The surface covered by this nanobody (VHH) lay near the N-terminus of a bacterial ParE-like toxin domain from a type II toxin-antitoxin system. It consisted mainly of helices and a neighbouring strand, with both nonpolar and charged side chains.

Target sequence: MKIFQMMRFKNYAKKLPRHFQQVVLDAVEDIMANPDAGELKKGDLAGFRVHKFTMGRQLILMAYKVENDSLVLYQAGPHENFYKNLKRYLKEIGG

Starting binder: QVQLQESGGGLVQAGGSLRLSCAASAAISSFDYMGWYRQAPGKERAAAAAALRGRPYYAADSVKGRFTISRDNAKNTVYLQMNSLKPEDTAVYYCAALSLFVVDEPYWGQGTQVTVSS

Computed backbone of the complex, before any changes:
Amino acid sequence: MKIFQMMRFKNYAKKLPRHFQQVVLDAVEDIMANPDAGELKKGDLAGFRVHKFTMGRQLILMAYKVENDSLVLYQAGPHENFYKNLKRYLKEIGG
Amino acid sequence: QVQLQESGGGLVQAGGSLRLSCAASAAISSFDYMGWYRQAPGKERAAAAAALRGRPYYAADSVKGRFTISRDNAKNTVYLQMNSLKPEDTAVYYCAALSLFVVDEPYWGQGTQVTVSS
Repeated sequence: MKIFQMMRFKNYAKKLPRHFQQVVLDAVEDIMANPDAGELKKGDLAGFRVHKFTMGRQLILMAYKVENDSLVLYQAGPHENFYKNLKRYLKEIGG
Repeated sequence: QVQLQESGGGLVQAGGSLRLSCAASAAISSFDYMGWYRQAPGKERAAAAAALRGRPYYAADSVKGRFTISRDNAKNTVYLQMNSLKPEDTAVYYCAALSLFVVDEPYWGQGTQVTVSS
């Protein structure tokens, strides 16, 4: 399975301390091992899955799609406003 | 800045084995993704096998069970063990490396030719 990251995901992960980047990579490896682990979303976010993991003492959500044997990482961040921010991002990139 | 150099290619009879090596000019522990790609004559370069942080996670259907990716951090080297080789495995094999959150595109090696005769 190939891995792609959208700019918003990359910019979030890039700014993390290296030890938190490793936590994000652990989460990526978890969904690569089981792509159906994330909760399948409906409605405006149809086709997206969201995986949850702990980073430090905070719950982090990670939105992704699996397309043509590729994992596409869209957004990661805390639960507050996560879906609102994701919907806004999808409108900005036209997809 | 990072240089990757493949070696270990050559001519081998069908059913034979080869081990490709990819030496890196920087510590391979700094890369999150390491993979092997191949390009047969007249075809596009395609992924053959890949690992994330040293754990194999991808193999093309045509090579599953025959090709094994591994690495040796102390030697800054990634390996592709190719067993039960077939003429259709004939290609130039490329090593690729990526720091997932830091760079947009992989570093590529120059390639090594593998030729499998029937």

All structures and binding outcomes here were computed, not measured. Numbering runs sequentially along each chain rather than following an antibody scheme. The starting binder, which had no reliably predicted pose, served as the first lead.

## Design 1: position 53

Changing binder arginine 53 to leucine in CDR2 flagged a possible affinity loss in the prediction. The substitution traded a positive charge for a nonpolar group, but neither version docked convincingly, so no contact could explain the result.

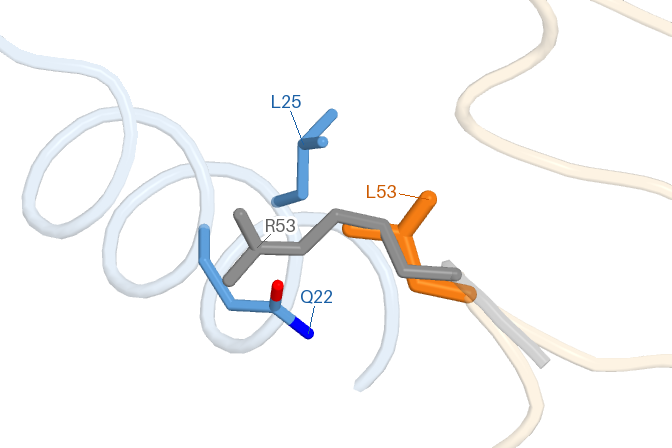
Arginine 53 to leucine near target Gln22 and Leu25, with the old binder overlaid on the new pose (old side chain gray, new orange, target blue). Throughout, dashed lines are the polar contacts of just the one model drawn; only those that persist from model to model count as bonds in the text.

## Design 2: position 101

For phenylalanine 101 to tyrosine in CDR3, the predicted binding verdict was unfavorable. The ring gained a hydroxyl, whose surroundings were unclear because both poses were uncertain.

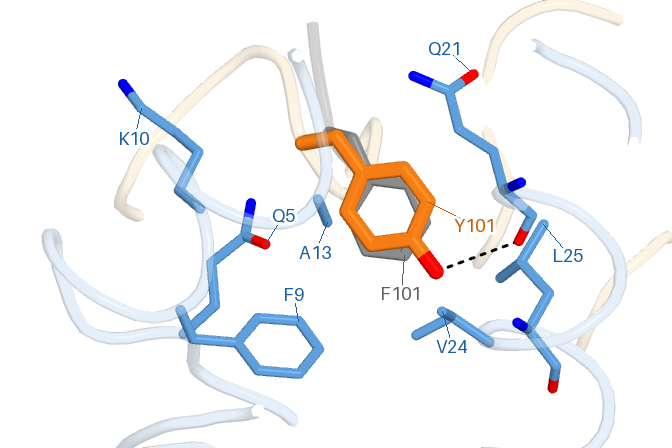
Phenylalanine 101 to tyrosine, with target residues including Phe9, Ala13 and Leu25.

## Design 3: position 101

Phenylalanine 101 to isoleucine was predicted to bind less well than the current lead. Neither pose was dependable, though the result hinted that nonpolar character alone could not replace the ring.

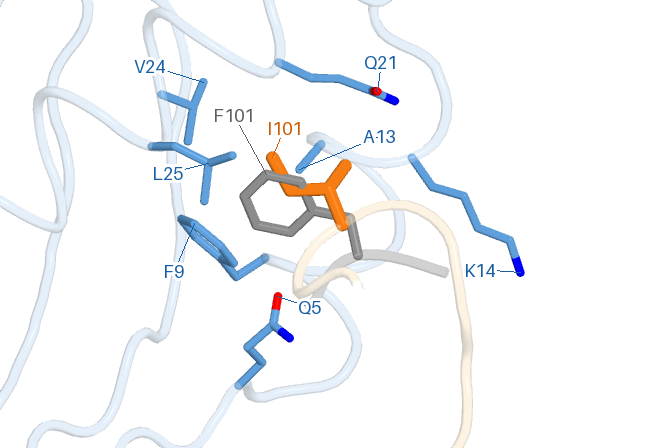
Phenylalanine 101 to isoleucine, with target residues including Phe9, Val24 and Leu25.

## Design 4: position 104

As far as modelled binding went, aspartate 104 to asparagine was about neutral. Removing this CDR3 charge left the pose unresolved, and the starting binder was kept.

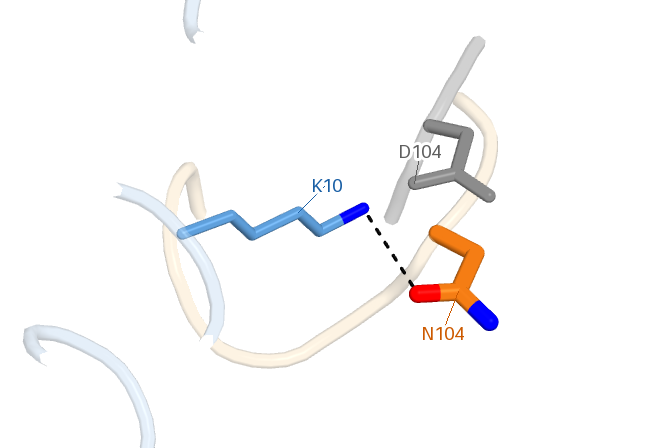
Aspartate 104 to asparagine beside target Lys10.

## Design 5: position 98

The leucine 98 to serine variant was predicted to bind better, and it became the current lead. A credible pose emerged, although Ser98 itself made no lasting contact with the target. The smaller, polar residue may have let CDR3 settle into a more suitable shape.

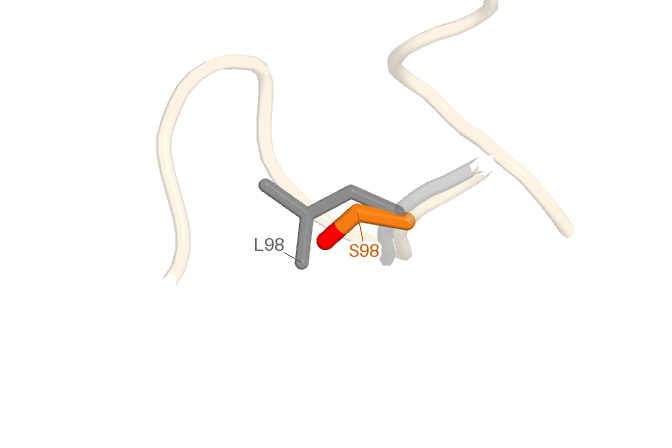
Leucine 98 to serine, with the old binder overlaid on the new pose and no target residue close enough to draw.

## Design 6: position 58

Introducing tyrosine 58 to asparagine in CDR2 brought a steep decline in predicted binding. The tyrosine had rested against target Met1 and Lys2, whereas the variant could not be placed reliably. A short amide probably offered too little surface to those long side chains.

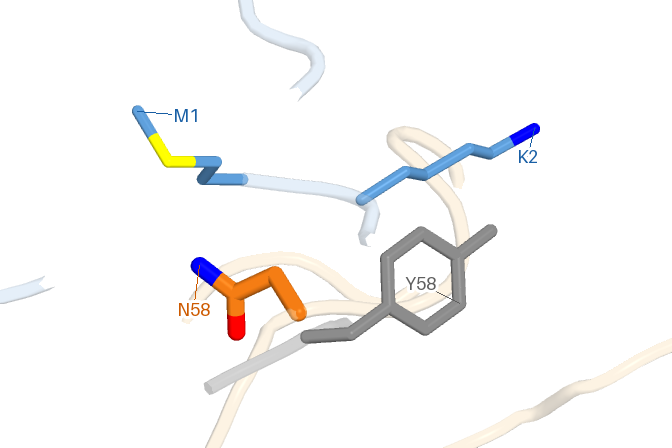
Tyrosine 58 to asparagine near target Met1 and Lys2, with the variant overlaid on the earlier pose.

## Design 7: positions 31 and 101

Phenylalanine 31 to lysine in CDR1, together with phenylalanine 101 to tyrosine, flagged a large predicted affinity loss. Binder Phe31 had made no regular contact, while Phe101 had nestled among target Ile3, Gln5, Phe9, Leu25, Val28 and Leu73. The variant lost its defined pose. Burying a hydroxyl in that mostly oily patch could be costly, consistent with design 2, but Lys31 may also have contributed.

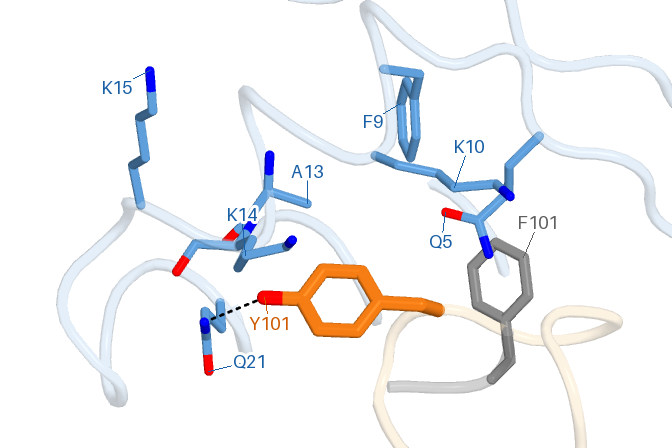
Phenylalanine 101 to tyrosine, with target residues including Gln5, Phe9 and Ala13.

## Design 8: positions 52 and 57

For leucine 52 to glutamine with tyrosine 57 to histidine, both in CDR2, the computed verdict was strongly unfavorable. Binder Leu52 had leaned on target Leu25 and Glu29. Binder Tyr57 had covered target Ile3 and Met32 and formed a backbone-to-backbone hydrogen bond with Met1. No trustworthy pose remained. Both replacements were more polar and plausibly suited these surfaces poorly, though their effects could not be separated.

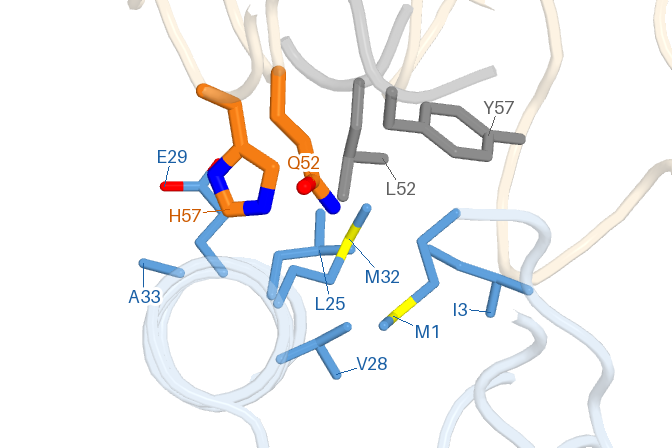
Leucine 52 to glutamine and tyrosine 57 to histidine, with target residues including Ile3, Leu25 and Met32.

## Design 9: positions 57 and 99

Tyrosine 57 to isoleucine, paired with serine 99 to asparagine in CDR3, was predicted to outperform the current lead, and both were carried forward. Ile57 preserved the backbone bond to target Met1 and the packing against Ile3 and Met32, so a ring appeared unnecessary there. Position 99 had no stable contact before or after. Elsewhere, binder Leu100 gained contact with target Ile3, and binder Phe101 with target Gln21. A closer CDR3 fit may explain the gain, but neither substitution could be credited alone.

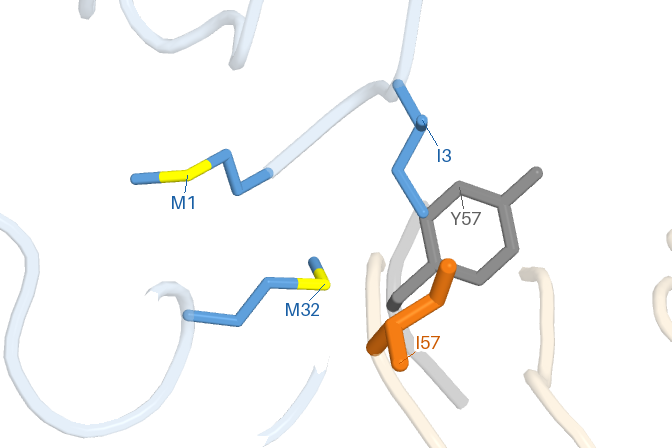
Tyrosine 57 to isoleucine against target Met1, Ile3 and Met32.

## Design 10: position 103

As far as predicted binding went, valine 103 to aspartate in CDR3 was beneficial, and this design became the current lead. Both residues hydrogen-bonded to target Lys10 through their backbone, so the contacts did not explain the gain. A negative charge may simply have suited the neighbourhood of target Lys10 and Lys14.

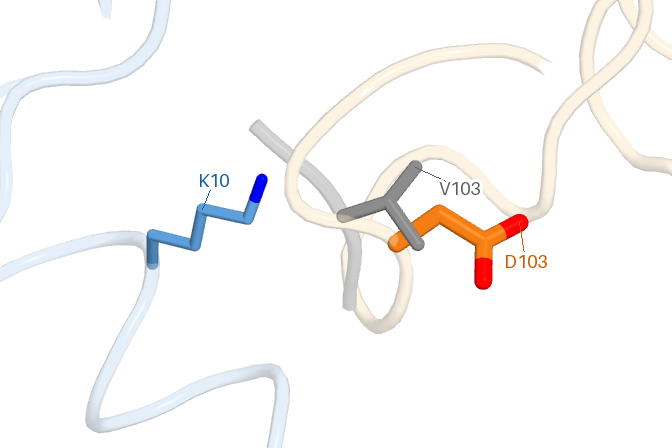
Valine 103 to aspartate beside target Lys10.

## Design 11: position 56

The proline 56 to glutamate variant was judged roughly equivalent in computed binding and was not adopted. Neither residue at this CDR2 position engaged the target consistently, which probably explained the tolerance.

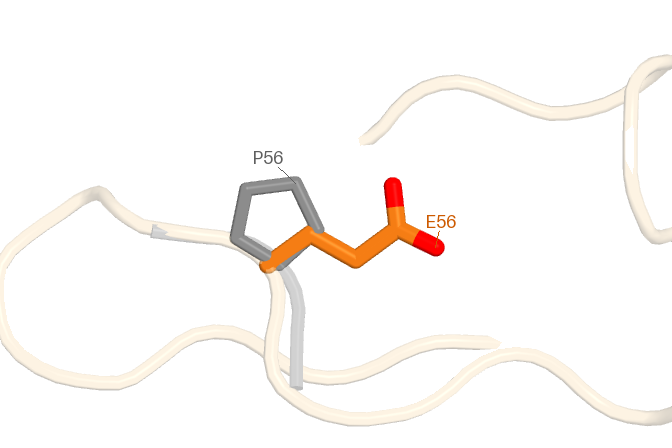
Proline 56 to glutamate, with no target residue close enough to draw.

## Design 12: position 101

Introducing phenylalanine 101 to arginine caused a sharp decline in predicted binding. In the current lead, the ring sat among target Gln5, Phe9, Ala13, Gln21, Val24 and Leu25. With arginine, the pose became uncertain. A charge was probably hard to bury in this largely nonpolar pocket, and the earlier tyrosine and isoleucine results also suggested a preference for a plain aromatic ring.

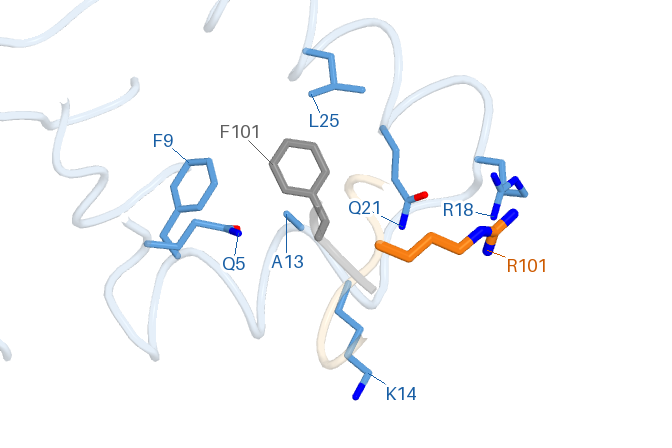
Phenylalanine 101 to arginine near target Phe9, Ala13, Gln21 and Leu25, with the variant overlaid on the earlier pose.

## Design 13: positions 54 and 105

Glycine 54 to aspartate in CDR2, with glutamate 105 to proline in CDR3, flagged a possible affinity loss in the model. Neither position held a steady contact in either version. Binder Asp103 gained salt bridges to target Lys10 and Lys14 but lost its backbone bond to Lys10, and binder Tyr58 slipped off target Met1. Either substitution could have reshaped a loop, and the new salt bridges apparently did not compensate.

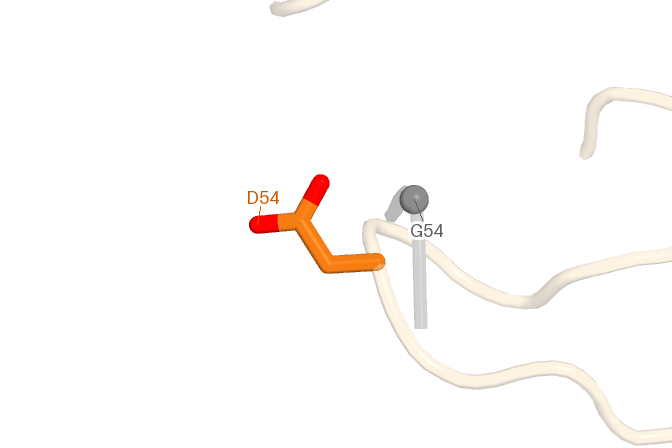
Glycine 54 to aspartate, with no target residue close enough to draw.

## Design 14: position 53

For arginine 53 to tyrosine, the predicted verdict was strongly unfavorable. The arginine had formed salt bridges with target Asp26 and Glu29, hydrogen-bonded to the side chain and backbone of Gln22, and lain against Leu25. The variant had no credible pose. Like leucine in design 1, tyrosine lacked the positive charge that this acidic patch seemed to require.

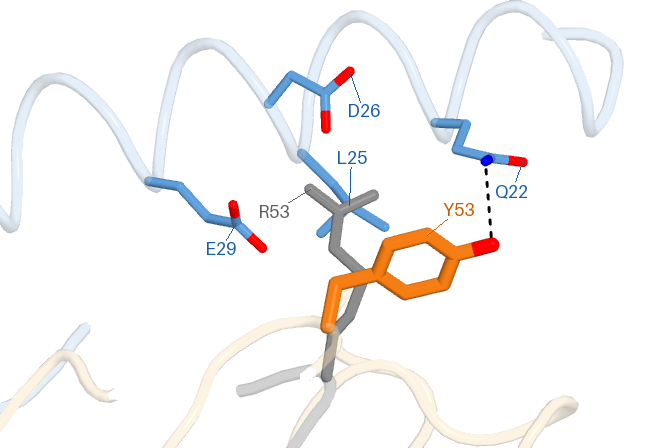
Arginine 53 to tyrosine near target Gln22, Leu25, Asp26 and Glu29.

## Design 15: position 52

Leucine 52 to phenylalanine was expected to bind less well than the current lead. The ring kept leucine's contacts with target Leu25 and Glu29 and also reached Ile3, Val28 and Met32. Binder Arg53 gained a hydrogen bond to the backbone of target Leu25, and binder Leu100 gained packing against Gln5 and Leu25. However, binder Asp32 lost its hydrogen bond to target Gln22, while binder Tyr58 and Phe101 lost touch with Met1 and Gln5, respectively. The extra bulk probably shifted the binder out of its preferred fit.

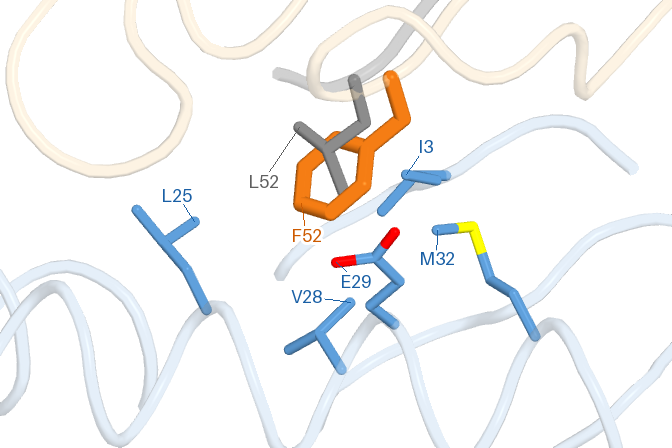
Leucine 52 to phenylalanine among target Ile3, Leu25, Val28, Glu29 and Met32.

## Design 16: positions 56 and 105

As far as modelled binding went, proline 56 to glutamate with glutamate 105 to proline was detrimental. Neither site touched the target consistently, before or after. As in design 13, binder Asp103 exchanged its backbone bond to target Lys10 for salt bridges to Lys10 and Lys14, and binder Tyr58 left target Met1. Binder Ile57 also lost target Ile3. Because Glu56 alone had been neutral, Pro105 was the likelier cause, perhaps by constraining CDR3.

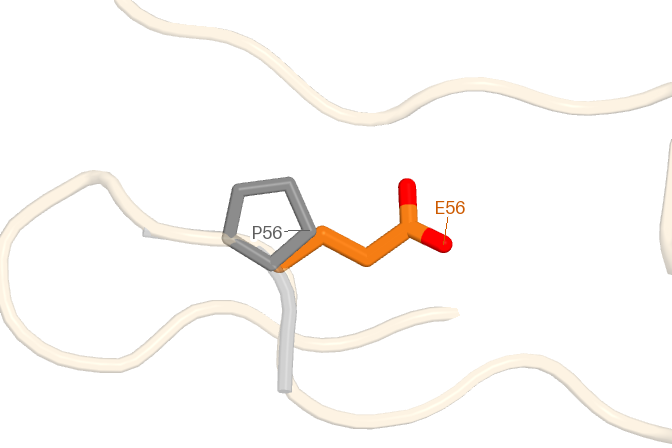
Proline 56 to glutamate, with no target residue close enough to draw.

## Overall best design

Design 10 was the best, carrying tyrosine 57 to isoleucine, leucine 98 to serine, serine 99 to asparagine and valine 103 to aspartate. It had a confidently modelled interface and far better predicted binding than the starting binder.

Final binder: QVQLQESGGGLVQAGGSLRLSCAASAAISSFDYMGWYRQAPGKERAAAAAALRGRPIYAADSVKGRFTISRDNAKNTVYLQMNSLKPEDTAVYYCAASNLFVDDEPYWGQGTQVTVSS

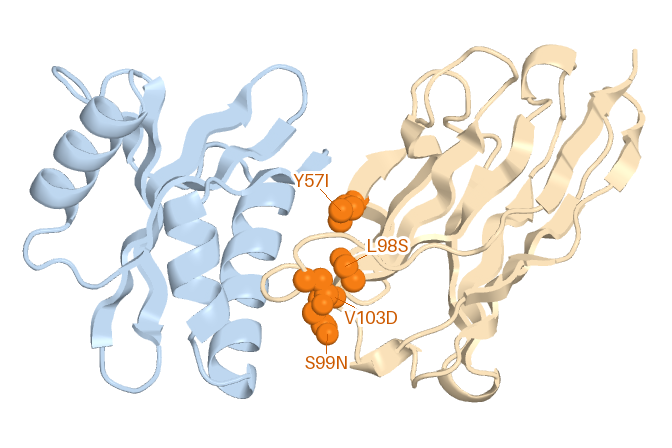
The final complex, with the target pale blue, the binder pale orange and side chains that differ from the start as orange spheres.

## What the target wanted

The predictions favored two anchors on the binder: phenylalanine at 101 in the pocket around target Phe9, Val24 and Leu25, and arginine at 53 facing target Asp26 and Glu29. Around them, they favored a medium-sized nonpolar residue at 52, a nonpolar residue at 57 over target Ile3 and Met32, and tyrosine at 58 against Met1 and Lys2. An acidic residue at 103 near target Lys10 and a small polar one at 98 also helped. Binder Asp32 hydrogen-bonded to target Gln22 and Leu100 to Gln5, the latter through its backbone, though neither was varied.

The predictions argued against tyrosine, isoleucine or arginine at 101, removing the charge at 53, shrinking 58, enlarging 52 and, probably, proline at 105. They also disfavored making 52 and 57 more polar together. New contacts did not pay off when they came at the expense of the existing fit.